User: The target is a DUF4259 domain-containing protein from Pseudomonas, possibly just one domain of it. Its sequence is MGTWALHAFGNDEAADFLDDLTAKGDLELVTQAVQDAVEQEDYLEAPSAELALAAIEVLCALRGSPSPLFLAQKDLPEWLNAQAGRDAQVSNDTALQAIDRLLGGSSELAELYEESDENDAWRDGVLALRERVAGLAVEPQRRAQAGR

The starting minibinder is MSERLRKIARFMAGEREGFRGRMAAARAAGDREKMEELRERFRKRMQLLIALFLQVRAEVEAEARAQ

Here is the predicted structure of the unmutated complex.
């Protein structure tokens, strides 16, 4: 069934998000994408879930844990350097909630993947991202180091 | 049409609508590189979604025959 959804940055929502992020440098875009996924009432639509996954990859990078996927994106390594230790105003716990919601029973993206042979691979990738976010909560914040 | 198929079809319709809007914006901006990126992602994504739809349709038809 291909790899169309394993890649957090391989969809139009993520592409638009990254274009805006790198052009404007506005870390509120990260905060809003994550918060919207937690706060969307009743049902989480796939575009919001895709946006949240891209934003959480960026959040991990800002907090000292950029993935190989993040580093492979054309403009993101330079963009990350330019942030000089700046961070988005959203907690690791909120990011964990967004992940748990998009994996849950009222998520359009999860429902689509449940029909796909790629479901196990997709869920494994999202859970790996979840573990990275959880690991941020037990390590010193990058922002504290950059404050020197 | 089964609810499973309706959900996939609804997702595909959303993808087509999103592509149309993004393409219109890229065309208005004269951004030919963005237009090509949008076409490439849309082609790949629709190919996979069509394959998924056909797979689920075959499963639904097989289940109906077994009853």
């Amino acid at each position: 069934m291909g790899t169309w959804a394993l890649h957090a940055f391989g969809n139009d929502e993520a592409a638009d998000f990254l274009d805006d992020l790198t052009a404007k440098g506005d870390l509120e875009l990260v905060t809003q994408a994550v918060q919207d996924a937690v706060e969307q009432e009743d049902y989480l639509e796939a575009p919001s879930a895709e946006l949240a996954l891209a934003a959480i990859e960026v959040l991990c990078a800002l907090r000292g844990s950029p993935s190989p996927l993040f580093l492979a994106q054309k403009d993101l390594p330079e963009w990350l350097n330019a942030q000089a230790g700046r961070d988005a105003q959203v907690s690791n716990d909120t990011a964990l909630q967004a992940i748990d919601r998009l994996l849950g029973g009222s998520s359009e993206l999860a429902e689509l993947y449940e029909e796909s042979d790629e479901n196990d691979a997709w869920r494994d990738g999202v859970l790996a991202l979840r573990e990275r976010v959880a690991g941020l909560a037990v390590e010193p914040q990058r922002r504290a180091q950059a404050g020197r | 049409m089964s609810e499973r198929l309706r959900k996939i079809a609804r997702f595909m319709a959303g993808e087509r609508e999103g592509f149309r809007g993004r393409m219109a914006a890229a065309r208005a901006a004269g951004d030919r590189e963005k237009m090509e990126e949008l076409r490439e992602r849309f082609r790949k994504r629709m190919q996979l979604l069509i394959a998924l739809f056909l797979q689920v349709r075959a499963e639904v038809e097989a289940e109906a025959r077994a009853q």

What is the site like?

Expert: It is largely acidic. The target's helices supply D12, E13, D16, D19, E50, E108, E111 and E115, along with nonpolar A46, P47 and L112. Loop residues include M1, G2, N11 and S116. All structures and binding effects discussed here are computed, not measured.

User: Each round mutates the parent, the best design so far. First is R45D, in the binder's second helix, where R45 forms a salt bridge with target E50. Is this variant predicted to bind better?

Expert: No, far worse, with no reliable placement on the target. Aspartate probably turns attraction to E50 into repulsion.

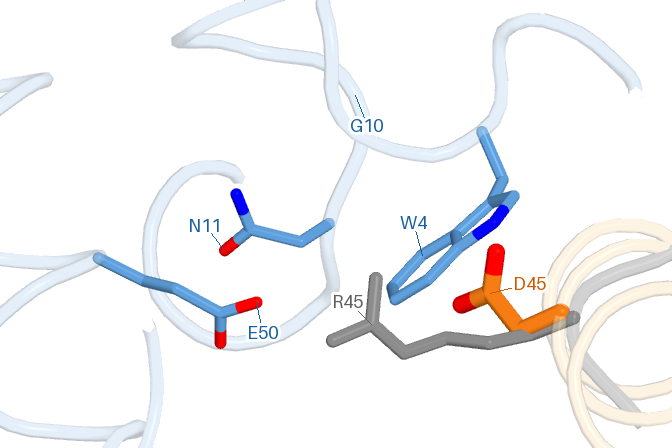
R45D overlaid on the parent's pose near target E50, with the old side chain gray, the new one orange and target residues blue. Only one of the repeated predictions is pictured each time, with dashes for its possible hydrogen bonds; only those that persist from model to model count as bonds in the text.

User: Second-helix L52 rests against target L112, E115 and S116. Does L52R favour or disfavour binding?

Expert: It strongly disfavours predicted binding, leaving the pose uncertain. Despite the acids nearby, a long, charged side chain may fit leucine's space poorly.

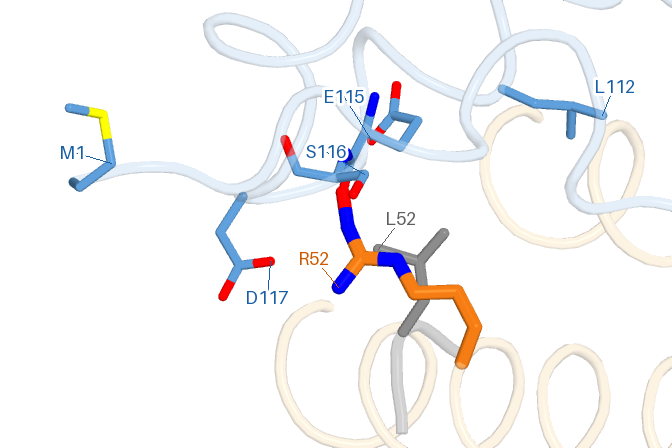
L52R near target L112, E115 and S116.

User: First-helix R22 lies against target D12 and D16 and forms salt bridges with E13 and D16. What is the consequence of R22F?

Expert: A steep predicted decline, without a dependable pose. Phenylalanine cannot pair with carboxylates, so this acidic cluster presumably loses its partner.

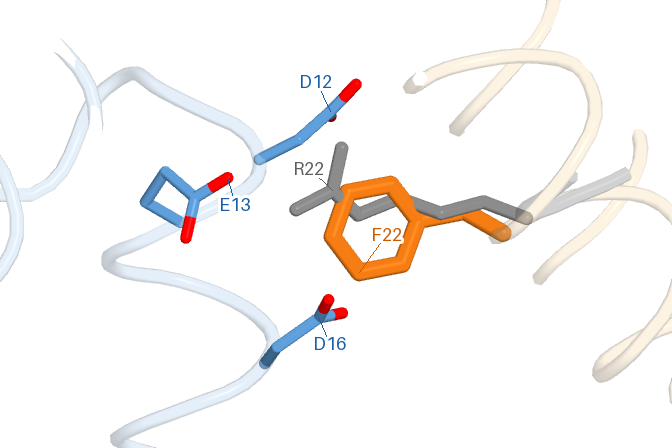
R22F overlaid on the parent's pose, with target D12, E13 and D16.

User: R45D+Q55K replaces the partner of target E50 and a second-helix glutamine that grazes target E115 and D117. Is it predicted to be the better binder?

Expert: No, much worse, and its placement is unresolved. R45D alone does similar damage, so Q55K offers no evident rescue, and its own effect is unknown.

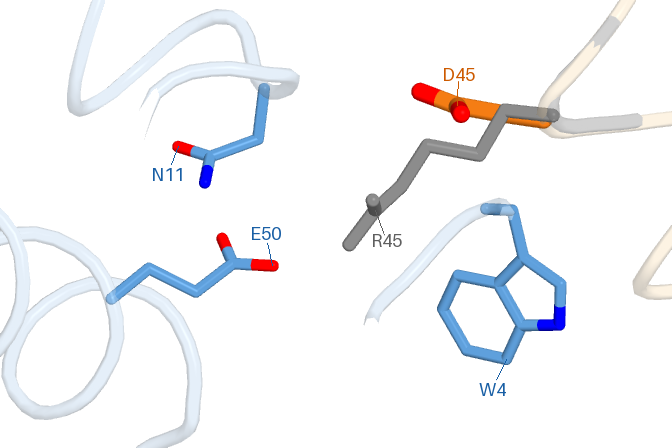
R45D from the double mutant, overlaid on the parent's pose near target N11 and E50.

User: First-helix K7 makes a salt bridge with target E111. Comment on how K7R affects binding.

Expert: It disfavours binding in the prediction. Arginine keeps the bridge and also nestles against E111, so the contacts do not explain the drop.

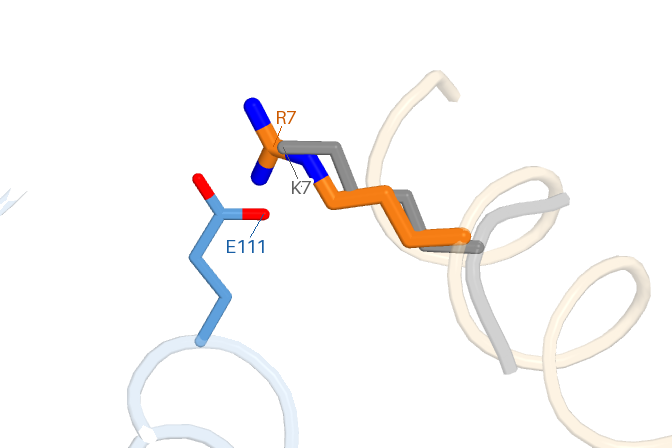
K7R beside target E111.

User: First-helix F11 sits against target A46, E108 and L112. Describe the effect of F11A.

Expert: A large computed decline, with no trustworthy pose. A methyl group probably leaves bare the mostly nonpolar patch that the ring covers.

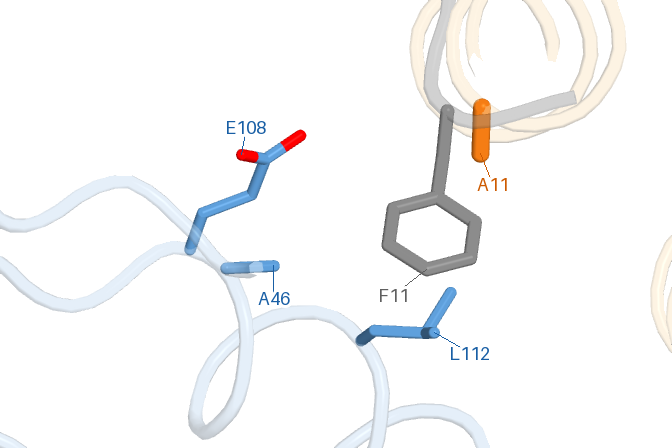
F11A overlaid on the parent's pose, with target A46, E108 and L112.

User: R45E returns to the arginine paired with target E50. Is it predicted to improve on the parent?

Expert: No, it is far worse, and no convincing complex emerges. Both acids fare badly here, suggesting that charge matters more than their difference in length.

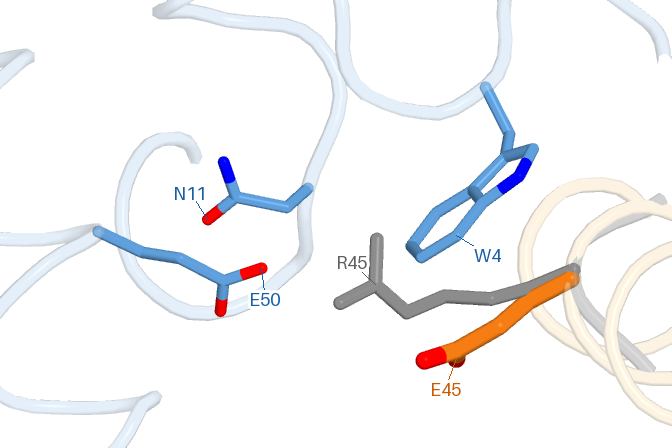
R45E overlaid on the parent's pose, with target W4, N11 and E50.

User: In the second helix, L38 brushes target D12, while L52 meets target L112, E115 and S116. Does L38Y+L52F help or hinder binding?

Expert: It greatly hinders predicted binding, and the pose is doubtful. The rings may crowd the interface, but neither mutation can be singled out.

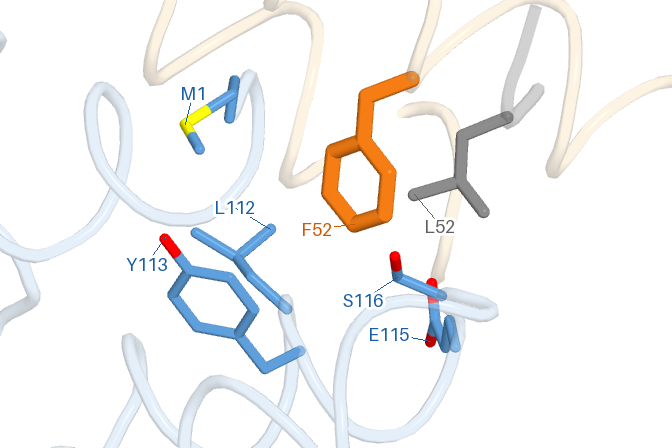
L52F from the double mutant, near target L112, Y113, E115 and S116.

User: First-helix G18 has no lasting target contact. Sum up the effect of G18R.

Expert: A predicted improvement, so this becomes the parent. R18 reaches target P47, although binder L49 loses touch with target L112. The added packing and positive charge plausibly suit this acidic surface, and replacing glycine may steady the helix.

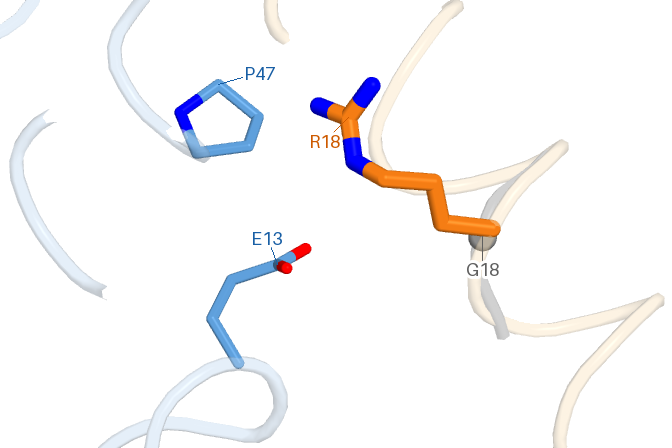
G18R with target E13 and P47.

User: R39I+Q47G changes second-helix residues that make no consistent target contact. Is this variant predicted to be better?

Expert: Yes, and both mutations join G18R in the parent. Neither new residue engages the target steadily, so contacts do not explain the gain, and neither can take individual credit.

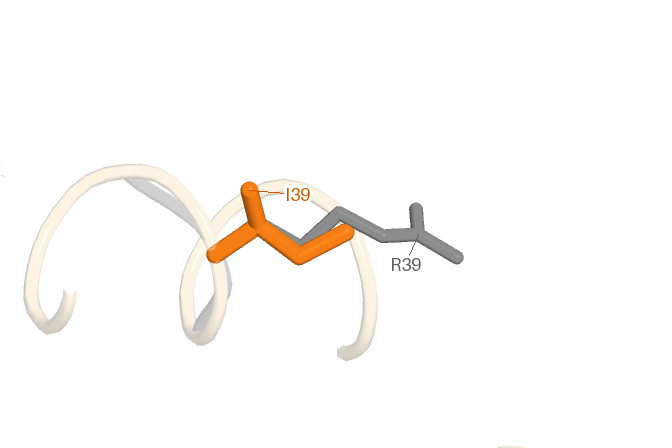
R39I, with no target residue near enough to draw.

User: Second-helix R41 lies against target N11 and D12, forming a salt bridge with D12. L52 now rests on target E115 and S116. Does R41Y+L52Y favour binding?

Expert: It heavily disfavours modelled binding, with no clear docking arrangement. Losing the bridge, crowding position 52, or both could be responsible.

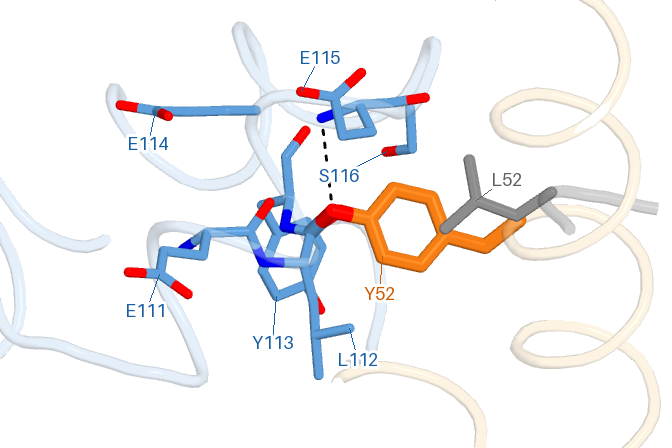
L52Y from the double mutant, near target L112, E115 and S116.

User: Second-helix L48 touches target T3 and W4. What follows from L48E?

Expert: An improvement in predicted binding, and it is carried forward. E48 lies against target M1 and hydrogen-bonds to the backbone of G2, while binder L49 loses contact with target W4. Glutamate can accept a hydrogen bond where leucine cannot, which may help secure the start of the target chain.

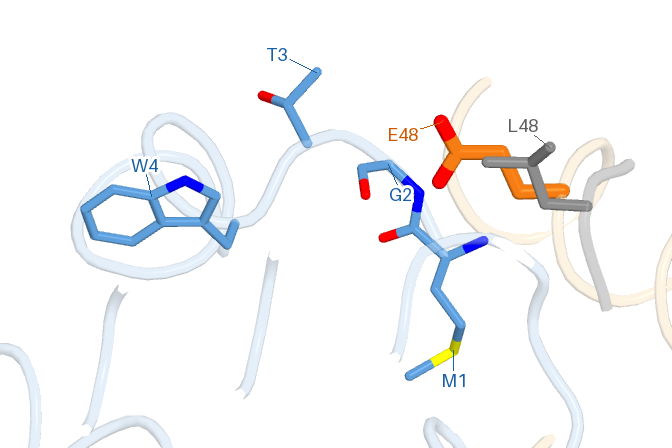
L48E with target M1, G2, T3 and W4.

User: L52K replaces the leucine against target E115 and S116. Is it predicted to bind better?

Expert: No, far worse, with no settled placement. As with arginine, nearby acids apparently cannot compensate for losing a compact, nonpolar side chain.

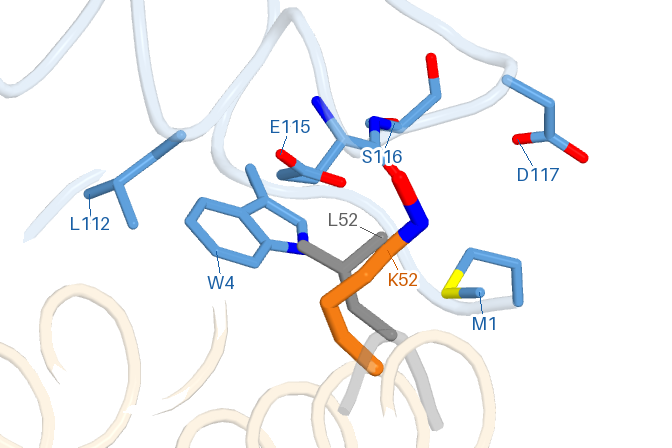
L52K near target L112, E115, S116 and D117.

User: F11 still covers target A46, E108 and L112. Does F11N favour or disfavour binding?

Expert: It sharply disfavours computed binding, and the pose becomes unreliable. Like alanine, the smaller, polar asparagine probably cannot reproduce the ring's broad hydrophobic contact.

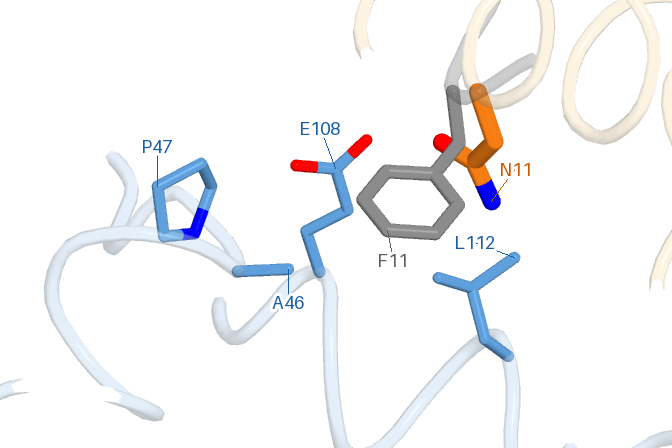
F11N overlaid on the parent's pose, with target A46, P47, E108 and L112.

User: L38 makes only glancing contact with target D12. Describe the consequence of L38E.

Expert: A large predicted decline, with no credible pose. The new carboxylate may repel target D12 and D16, though the leucine itself may also matter, since the variant containing L38Y fares badly too.

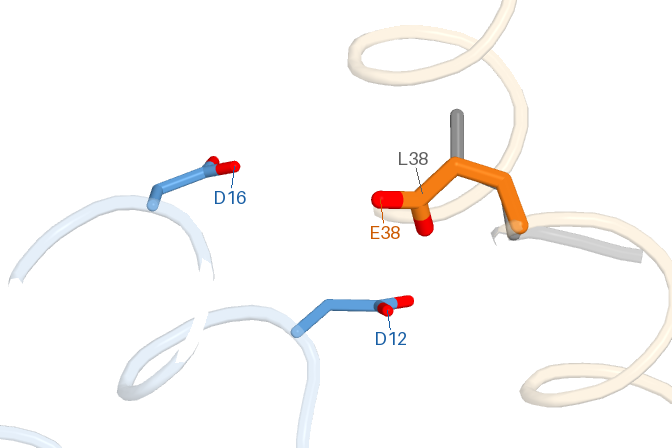
L38E overlaid on the parent's pose, with target D12 and D16.

User: L52S again changes the residue against target E115 and S116. Is this variant predicted to be the better binder?

Expert: No, worse, so the parent stays. S52 touches E115 and hydrogen-bonds to its backbone. Binder I8 also meets E115, while binder E48 comes close to the like-charged target E118. Serine may be small enough to fit without replacing leucine's packing.

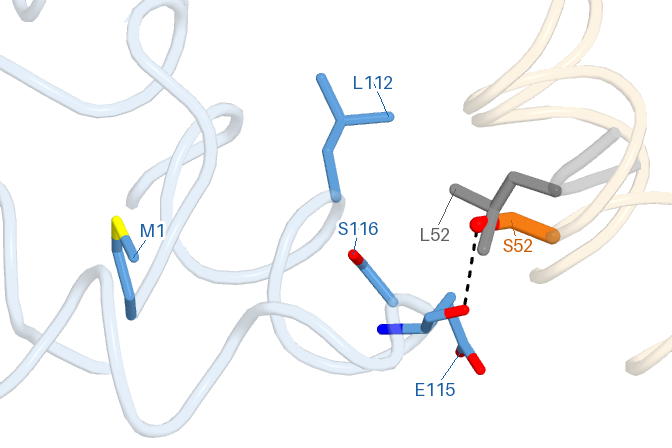
L52S with target M1, L112, E115 and S116.

User: Which design is best overall?

Expert: G18R+R39I+Q47G+L48E, predicted to bind far better than the start, with a confidently modelled interface. Its sequence is MSERLRKIARFMAGERERFRGRMAAARAAGDREKMEELIERFRKRMGELIALFLQVRAEVEAEARAQ

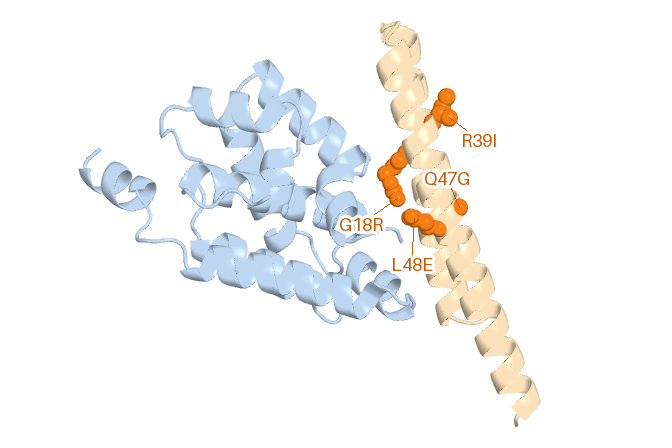
The final complex, with the target pale blue, the binder pale orange and side chains that differ from the start as orange spheres.

User: What does this target want from a binder?

Expert: The predictions favor positive side chains facing its acids, particularly binder R22 at target E13 and D16, and R45 at E50. Binder R4, K7, R10, K34 and R41 also form salt bridges, with target E115, E111, E45, D16/D19 and D12 respectively, though their individual importance is less established. Lysine is preferred to arginine at 7.

They also favor a large hydrophobic residue at binder position 11, over target A46 and L112, and leucine at 52, against E115 and S116. Arginine at 18 adds packing against target P47, and glutamate at 48 suits the backbone of target G2. I39 and G47 are supported only as a pair.

The predictions argue against acids at 38 or 45, phenylalanine at 22, small residues at 11, and basic residues or serine at 52. Aromatics at 52 look unpromising, but appear only alongside other mutations.